User: How does a small helical binder grip a surface that sets aromatic rings and small nonpolar side chains among charges of both signs? Grease alone would leave the charges unpaired, and charge alone would waste the rings. The target is a glutathione S-transferase from Pleocyemata, and the binder is a 93-residue minibinder.
Target sequence: MSPVLGYWKDRCLAQSIRLLLAYKGVEYEDKQYEIGDPPDYDRTCWLSVKYKLELDFPNLPYYIDGDVKISQSVAILRYLGCRYGLEGGTEVERRRIDVLVNQAMDMEDQMLDVCYFNYDRKPQYLKELPRQIKQYCDFLGDRPWFAGETLTFADFLIYEFLDQHRVLDPTCLDAAPPLQRFITRLEALPPVREYMASPSFMTAPLFNKHSAYEIEQRAKKAAQKKK
Starting binder sequence: MTLLQKLAYRLEFLADLFDEVFFFLEGYSAAYVRKLREEVEELKRKFRRIADDDKDMSENKRLYINEMIGRLEAMIRKLSEFEARVEAEERRR

Here is the predicted structure of the unmutated complex.
């Protein structure tokens, strides 16, 4: 039976996993749970199965691969990295991966807080963002990939979170040529390029329908149609 | 933490409890369901008070608050239905 990735019908914490699976050409079911329309924002499609999947910690995203049944997005990415040769090999590479992954999740948590619950802070967050971007530039250095000479699961994670920030602010990487080159390099990987050109590739939405960010995107879209 | 952030976190907490009641209704008394509905109604009033008190609110903030009021109203309607169903079951016992 093919593996199953379960998540909401958005990018957020699952899109990096989808990118990695596409890069390795893994045949899997991309199970996308769609939250219902306003005002209900009905979550029944997920809740009806949540406690029936034999997950130790029932949550989204989850990955089921035979007897392997795991939740937690980074745990899923690391499992796939190990399974498909994207985990790094040296102590230096593993240490760099661990630092990067934890830092990237902190950055994404900041973005999620702003976009879900603290949207008035968005201009200030974007003003502060260049300092964080520079830290990633410095950490990458002259390396082709964040761990070093080899592509790892961590590169898919940071790529996706950087791209989510590009959606929020298209200019955020203008002063970051090393990251621009990194993004171009990952997007040029033939299986990634093919996936991004396919109808399966999700460019939007970033987050759940009830987030302040996505509420704004729907309002903007509705206003454009009336013109 | 702003008042709106506190209310938004409270909303997500109540939405999780609402989901548990929705799927595991047989484990909840009518009194419990009524209490939850009352807490959702109080939260809705708090969101409305923010909208009434902040004349300089950004359009995005007003839009978010209106969406959350609508969400809370939908929860209240469903909880009222749950409450009636659970009360009917309790009388049959």
């Amino acid at each position: 039976m093919s593996p199953v990735l379960g998540y909401w019908k958005d990018r957020c914490l699952a899109q990096s996993i989808r990118l990695l699976l596409a890069y390795k050409g893994v045949e899997y079911e991309d199970k996308q749970y769609e939250i219902g329309d306003p005002p209900d924002y009905d979550r029944t499609c997920w809740l009806s199965v949540k406690y029936k999947l034999e997950l130790d910690f029932p949550n989204l995203p989850y990955y089921i691969d035979g007897d392997v049944k795991i939740s937690q997005s980074v745990a899923i990415l690391r499992y796939l990295g190990c399974r498909y040769g994207l985990e790094g090999g040296t102590e230096v590479e593993r240490r760099r991966i661990d630092v990067l992954v934890n830092q990237a999740m902190d950055m994404e948590d900041q973005m999620l807080d702003v976009c879900y619950f603290n949207y008035d802070r968005k201009p200030q967050y974007l003003k502060e963002l260049p300092r964080q971007i520079k830290q990633y530039c410095d950490f990458l250095g002259d390396r082709p990939w964040f761990a070093g000479e080899t592509l790892t699961f961590a590169d898919f994670l940071i790529y996706e979170f950087l791209d989510q920030h590009r959606v929020l602010d298209p200019t955020c990487l203008d002063a970051a040529p090393p990251l621009q080159r990194f993004i171009t390099r990952l997007e040029a990987l033939p299986p990634v390029r093919e996936y991004m050109a396919s109808p399966s590739f999700m460019t939007a939405p970033l987050f759940n329908k009830h987030s302040a960010y996505e509420i704004e995107q729907r309002a903007k879209k509705a206003a454009q149609k009336k013109k | 933490m702003t008042l709106l952030q506190k209310l938004a976190y409270r909303l997500e907490f109540l939405a999780d409890l609402f989901d548990e009641v929705f799927f595991f209704l047989e484990g909840y008394s009518a009194a419990y369901v009524r209490k939850l509905r009352e807490e959702v109604e109080e939260l809705k009033r708090k969101f409305r008070r923010i909208a009434d008190d902040d004349k300089d609110m950004s359009e995005n903030k007003r839009l978010y608050i209106n969406e959350m009021i609508g969400r809370l109203e939908a929860m209240i309607r469903k909880l009222s239905e749950f409450e009636a169903r659970v009360e009917a079951e309790e009388r049959r016992r």

Model: The target offers rings at Y41, Y51, F117 and Y119, acids at D113 and D120, and bases at R43 and K50. In the starting binder, helix 1 lays Y9 and E12 against F117 and points D16 and D19 at R43. Helix 3 sets Y64 on A212 and E67 on Y41 and I215. The structures and the verdicts are both computed: how well a mutant is said to bind is judged from its predicted interface, not from any measurement. The starting binder is the first reference.

User: The first mutant has four changes. In helix 1, D to Y at position 16 replaces a salt bridge with target R43, and E to Q at position 20 replaces a side chain with no steady contact. In helix 3, K to Y at position 61 replaces a residue lying on D120, and Y to E at position 64 replaces the ring on A212. Do they compromise predicted recognition of the target?

Model: Yes, recognition is predicted to be badly compromised, and the reference stays. The model gives no trustworthy placement, so there are no new contacts to read. An acid at position 64, facing nonpolar A212, is a plausible problem, but four changes came together and none can be singled out.

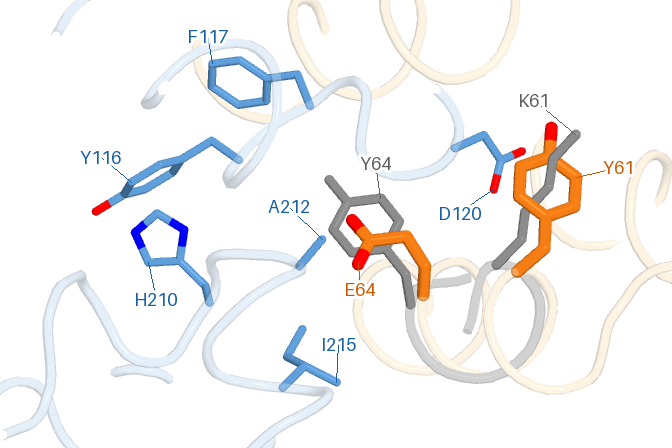
Y to E at position 64 and K to Y at position 61, laid onto the earlier pose near target residues F117, D120, A212 and I215, with old side chains gray, new ones orange and the target blue. Throughout, dashed lines are the polar contacts of just the one model drawn; the text follows the consensus of the predictions, so the two can differ.

User: The next mutant changes helix 3 only: K to L at position 61, where K lies on D120, and R to D at position 71, where R covers Y41 but sits near the like charge of R43. In which direction do they push predicted binding?

Model: Downward, by a large margin, so the reference is kept. Again the predicted pose is too uncertain to supply contacts. An acid at 71 would escape the clash with R43 but sit near target D40, which may be unfavorable. The loss of K61's charge could also matter.

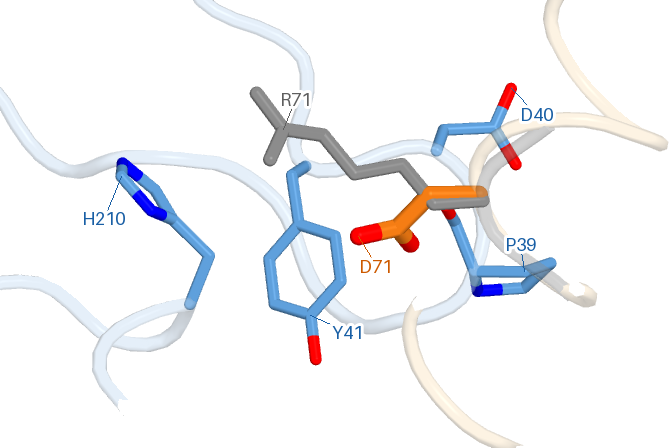
R to D at position 71, laid onto the earlier pose beside target residues P39, D40, Y41 and H210.

User: Now F to Q at position 22 in helix 1, where F only grazes T44, with N to H at position 60 in helix 3, where N touches Y119 and both touches and hydrogen-bonds E216. Does this pair make the binder stick better in the predictions?

Model: Yes, predicted binding improves, and this mutant becomes the reference. Q22 makes slight contact with D42 and T44. H60 keeps Y119 but trades E216 for D120, which it touches and hydrogen-bonds. F23 loses its contact with T44. H60 may suit the site by offering a ring to Y119 and a polar group to D120, though Q22 could share the credit.

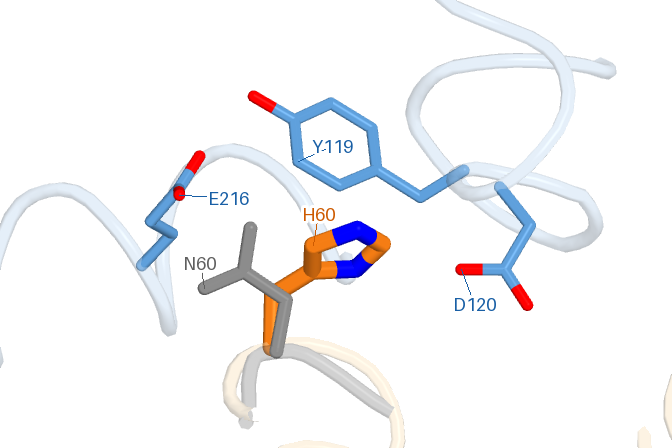
N to H at position 60, with target residues Y119, D120 and E216.

User: From that reference, H to F at position 60 gives up the hydrogen bond to D120, and Y to Q at position 64 replaces a ring resting on A212 and I215. Both are in helix 3. Is an increase in affinity expected?

Model: No; a large decrease is expected, and the reference stands. F60 reaches Y119, A212, I215 and E216, but Q64 keeps only A212. Hydrogen bonds also vanish elsewhere, from the backbone of A15 to R43 and from S58 to D120. The likely lesson is that extra nonpolar contact doesn't repay the lost polar pairing and the lost ring, though the two changes can't be separated.

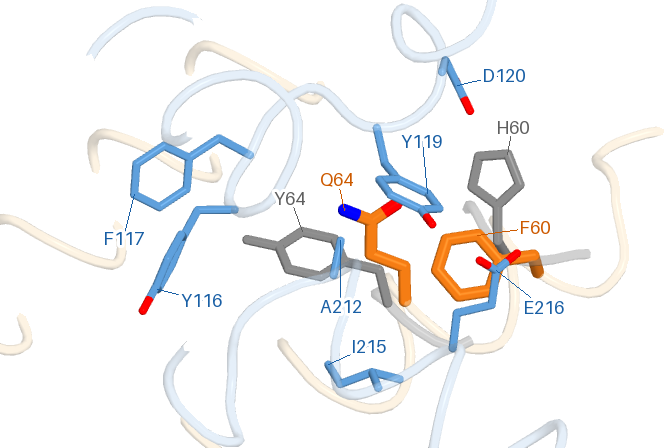
H to F at position 60 and Y to Q at position 64, with target residues Y119, D120, A212, I215 and E216.

User: Next, Q to L at position 22 in helix 1, where Q grazes D42 and T44, and R to I at position 77 in helix 3, where R just reaches P39. How does this variant fare in the predictions compared with the reference?

Model: It is predicted to fare worse, and it is not carried forward. L22 sits more firmly on T44, while I77 has no steady contact. The contacts don't explain the drop. L22 does lose a polar group near D42, but that is only a possible factor.

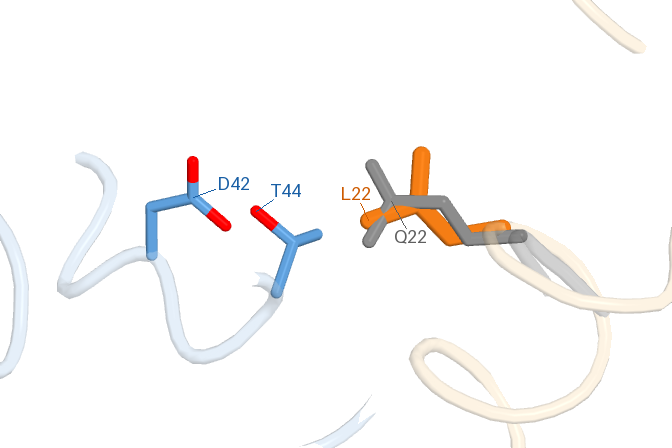
Q to L at position 22, with target residues D42 and T44.

User: Two neighbors in helix 1 change: D to E at position 19, where D pairs with R43 and touches L47, and E to F at position 20, where E hydrogen-bonds Y51. True or false: the mutant is no longer predicted to bind as well as the reference?

Model: True, it is predicted to bind less well, so the reference remains. E19 keeps the salt bridge with R43 but loses L47. F20 lies against Y51 without the hydrogen bond. Contacts from Q5 to N118 and F24 to Y51 also go, as does A15's backbone hydrogen bond to R43. Losing a polar partner for Y51 may contribute.

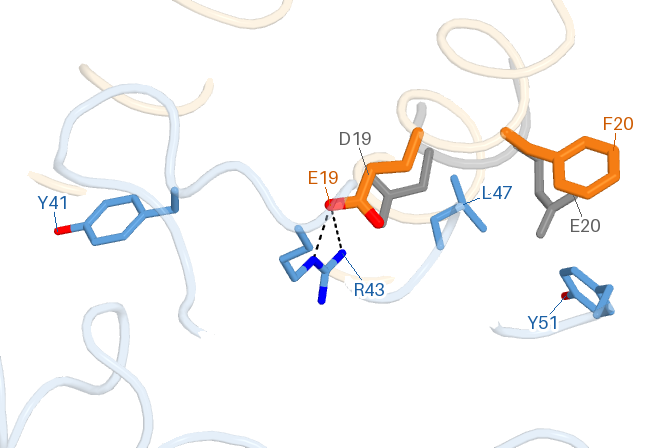
D to E at position 19 and E to F at position 20, with target residues R43, L47 and Y51.

User: Four changes now. In helix 1, Q to N at position 5 alters a residue bonded to D113 and N118, D to I at position 19 removes the partner of R43, and F to Y at position 23 alters a ring on L47 and S48. In helix 3, M to A at position 68 trims a side chain that brushes H210 and I215. Is predicted recognition compromised?

Model: Yes, severely, and the reference doesn't move. No reliable arrangement emerges, so the new contacts are unknown. Isoleucine can't pair with R43's charge, which is one likely cost, but the other three changes remain possible culprits.

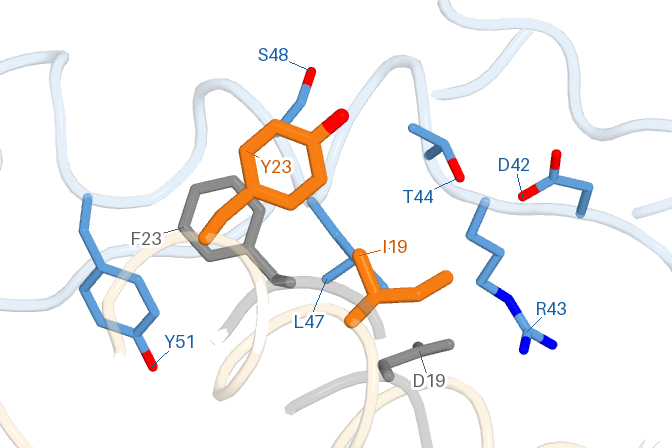
F to Y at position 23 and D to I at position 19, laid near target residues R43, T44, L47 and Y51.

User: Try Q to R at position 5 in helix 1, where Q hydrogen-bonds D113 and N118, with R to F at position 71 in helix 3, where R covers Y41 and H210 but sits near R43. Which way does predicted binding go?

Model: Upward, and this mutant is the new reference. R5 forms a salt bridge with D113 and rests on F117 and N118. F71 lies on D40 and Y41. This comes despite H60 and S58 losing their contacts with D120. Opposite charge at D113 and a neutral ring in place of a base near R43 both make sense, but their shares are unknown.

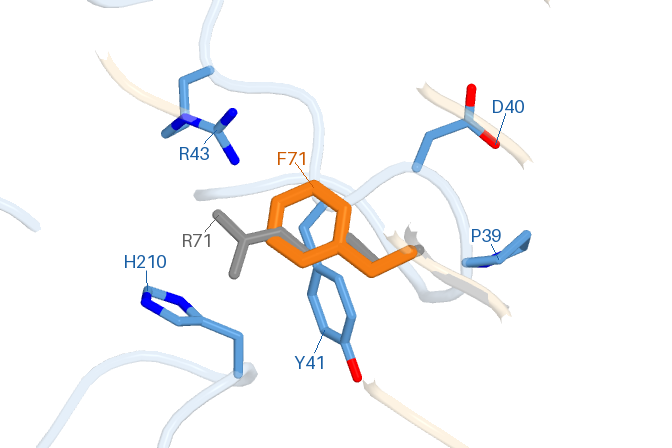
R to F at position 71, with target residues D40, Y41, R43 and H210.

User: Next, M to G at position 1, a loop residue with no steady contact, and F to R at position 24, a loop ring against Y51. Does the mutant stick better in the predictions?

Model: No, predicted binding stays roughly where it was, and the reference is retained. G1 now grazes N118 and D120, and R24 still covers Y51. Arginine's long side chain can probably lie over a tyrosine ring much as phenylalanine does.

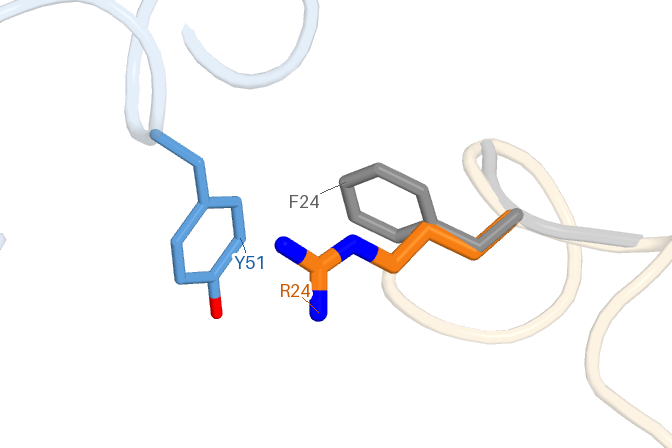
F to R at position 24, with target residue Y51.

User: Both changes are in helix 1: R to L at position 5, giving up the salt bridge with D113, and E to V at position 20, where E pairs with K50 and both hydrogen-bonds and touches Y51. Is higher affinity expected?

Model: No; a decrease is expected, and the reference holds. L5 still covers F117 and N118, but V20 touches nothing steadily. Regained contacts from S58 and H60 to D120 don't rescue the prediction. Two salt bridges are lost at once, the likeliest reason, though not which one matters more.

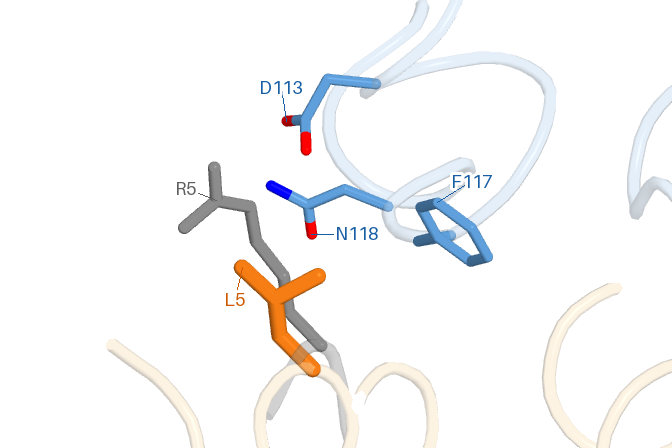
R to L at position 5, with target residues D113, F117 and N118.

User: E to S at position 20 in helix 1 again removes the partner of K50 and Y51, while Y to I at position 64 in helix 3 replaces the ring on A212 and I215. How does this variant fare in the predictions?

Model: It is predicted to fare far worse, so the reference is unchanged. S20 is too short to hold any steady contact. I64 touches Y119 and A212 but leaves I215, and H60 swaps its contact with Y119 for a hydrogen bond to E216. Losing both a charge partner and a ring is a reasonable explanation, with the shares unresolved.

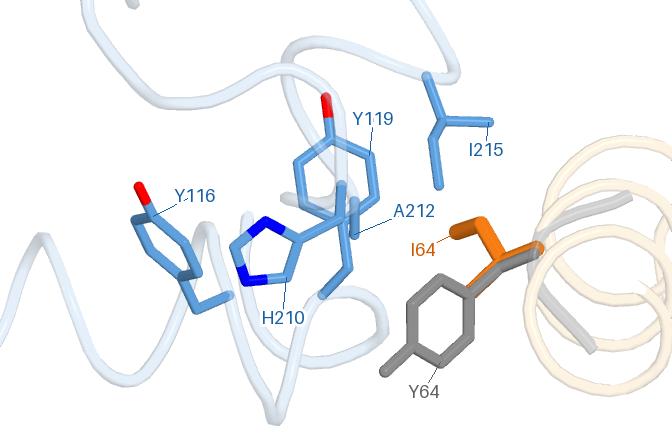
Y to I at position 64, with target residues Y119, A212 and I215.

User: In helix 3, H to V at position 60 replaces a residue on Y119, and K to L at position 61 removes a salt bridge with D120. True or false: the mutant is no longer predicted to bind as well?

Model: False; it is predicted to bind about as well, and the reference is kept. V60 touches Y119 and E216, and L61 still lies on D120. Retained contact may offset the lost charge pair, so K61's salt bridge looks helpful at most, not essential here.

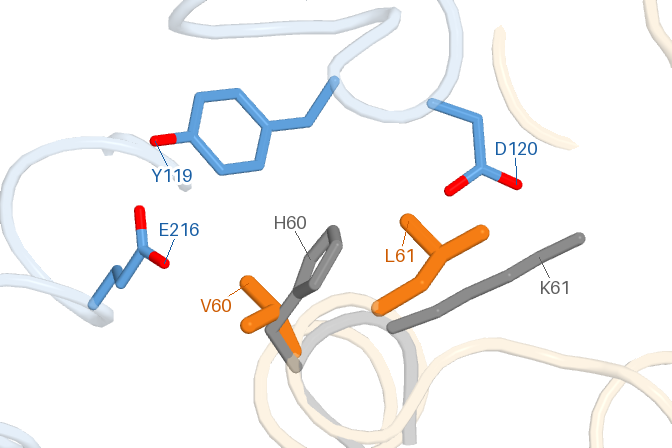
H to V at position 60 and K to L at position 61, with target residues Y119, D120 and E216.

User: Four changes near the end of helix 1: E to M at position 12, where E lies on F117 and hydrogen-bonds H210; A to V at position 15, which grazes R43; F to A at position 23, where F covers L47 and S48; and, in the loop, F to R at position 24 on Y51. Is predicted recognition compromised?

Model: No, predicted recognition improves, and this mutant becomes the reference. M12 covers F117 and H210, V15 still grazes R43, A23 only skims L47 and Y51, and R24 stays on Y51. F71 also regains H210. A nonpolar side chain suits F117 better than an acid does, which may help, but the gain belongs to the set.

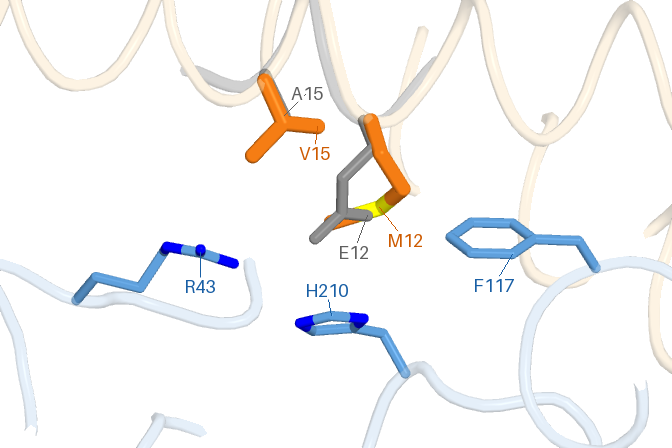
E to M at position 12 and A to V at position 15, with target residues R43, F117 and H210.

User: From here, E to M at position 20 in helix 1 removes the salt bridge with K50 and the hydrogen bond to Y51, and R to Y at position 24 replaces the loop residue over Y51. In which direction is binding predicted to move?

Model: Downward, so the reference stays. M20 still touches Y51, and Y24 covers it while hydrogen-bonding the backbone of L47. H60 gains a hydrogen bond to D120, but F71 loses H210. The unpaired charge of K50 is the likeliest cost, since position 24 keeps its ring contact.

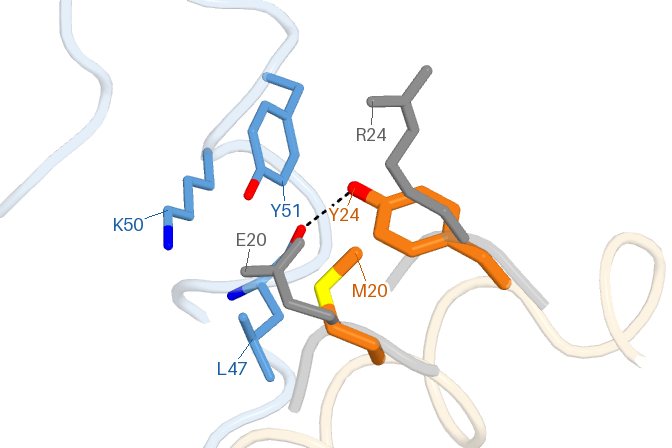
E to M at position 20 and R to Y at position 24, with target residues L47, K50 and Y51.

User: Four more. In helix 1, R to F at position 5 and Y to F at position 9 remove a salt bridge and a hydrogen bond to D113. In helix 3, E to Q at position 67 alters a residue bonded to Y41 and resting on I215, and F to Y at position 71 alters the ring on D40, Y41 and H210. Does the binder stick better in the predictions?

Model: No, predicted binding gets worse, and the reference remains. F5 keeps F117 and N118, while F9 only grazes F117. Q67 preserves both of its contacts, and Y71 keeps its own and adds a hydrogen bond to R43. D19 stops touching R43. D113 is left without either polar partner, the most plausible cause.

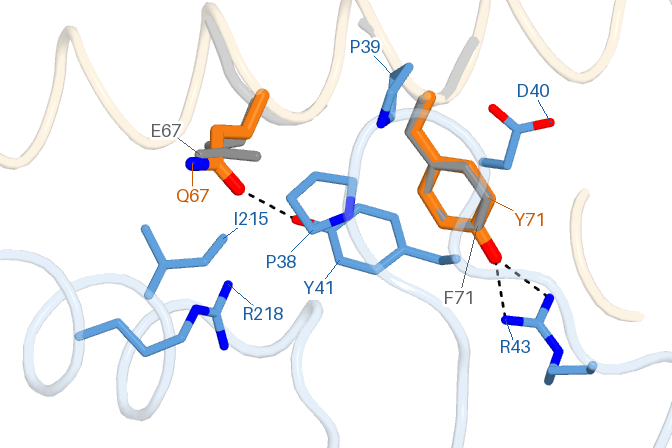
F to Y at position 71 and E to Q at position 67, with target residues D40, Y41, R43 and I215.

User: Y to I at position 9 in helix 1 gives up D113 and F117. In helix 3, H to L at position 60 replaces the residue on Y119, Y to M at position 64 the ring on A212, and E to I at position 67 the partner of Y41, which also rests on I215. Is an increase in affinity expected?

Model: No; a large decrease is expected, and the reference is retained. I9 touches nothing steadily. L60 reaches Y119 and D120, M64 shifts to F117, N118 and Y119, and I67 lies on A212 and I215. R5 and A8 lose F117, although R5, Q22 and R77 gain polar contacts to N118, T44 and D40. Swapping polar-capable side chains for purely nonpolar ones probably costs specific pairing, but the four changes can't be ranked.

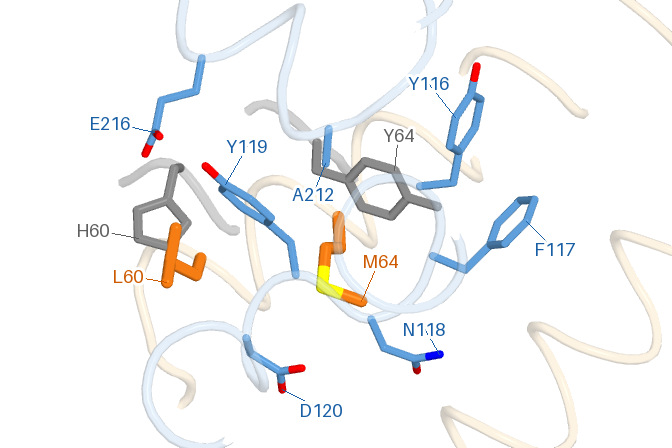
Y to M at position 64 and H to L at position 60, with target residues F117, N118, Y119, D120 and A212.

User: Which design is best overall, and what does it teach?

Model: The best is the mutant that brought in M12, V15, A23 and R24, on top of Q22, H60, R5 and F71. It is predicted to bind far better than the starting binder, with a confident interface.
Final binder sequence: MTLLRKLAYRLMFLVDLFDEVQARLEGYSAAYVRKLREEVEELKRKFRRIADDDKDMSEHKRLYINEMIGFLEAMIRKLSEFEARVEAEERRR

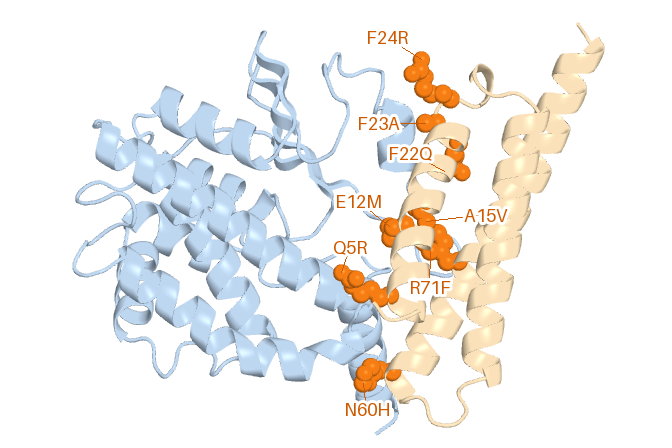
The whole final complex, with the target pale blue, the binder pale orange and the side chains that differ from the start shown as orange spheres.

User: So what does this target want from a binder?

Model: The predictions favor rings and nonpolar side chains that are flanked by matched charges. On helix 1, position 5 favors a base for D113, and position 9 a tyrosine that meets both D113 and F117. Position 12 accepts methionine over F117 and H210. Position 19 favors an acid for R43; aspartate is the safer choice, since glutamate was tried only beside another change. Position 20 favors glutamate for K50 and Y51: every replacement there appears in a weaker mutant, though never alone.

On helix 3, keep tyrosine at 64, over A212. Glutamate, glutamine, isoleucine and methionine all appear there in mutants predicted to be far worse, again with other changes present. Keep glutamate at 67 for Y41 and I215, and favor phenylalanine at 71 over Y41. Some positions are forgiving: 24 takes phenylalanine or arginine over Y51, 60 takes histidine or valine by Y119, and 61 tolerates leucine in the later reference.

Avoid leaving D113, R43 or K50 without an opposite charge, placing an acid at 64 or 71, and trading polar pairing for grease alone. Because most changes came in groups, these are leanings of the predictions, not proven rules.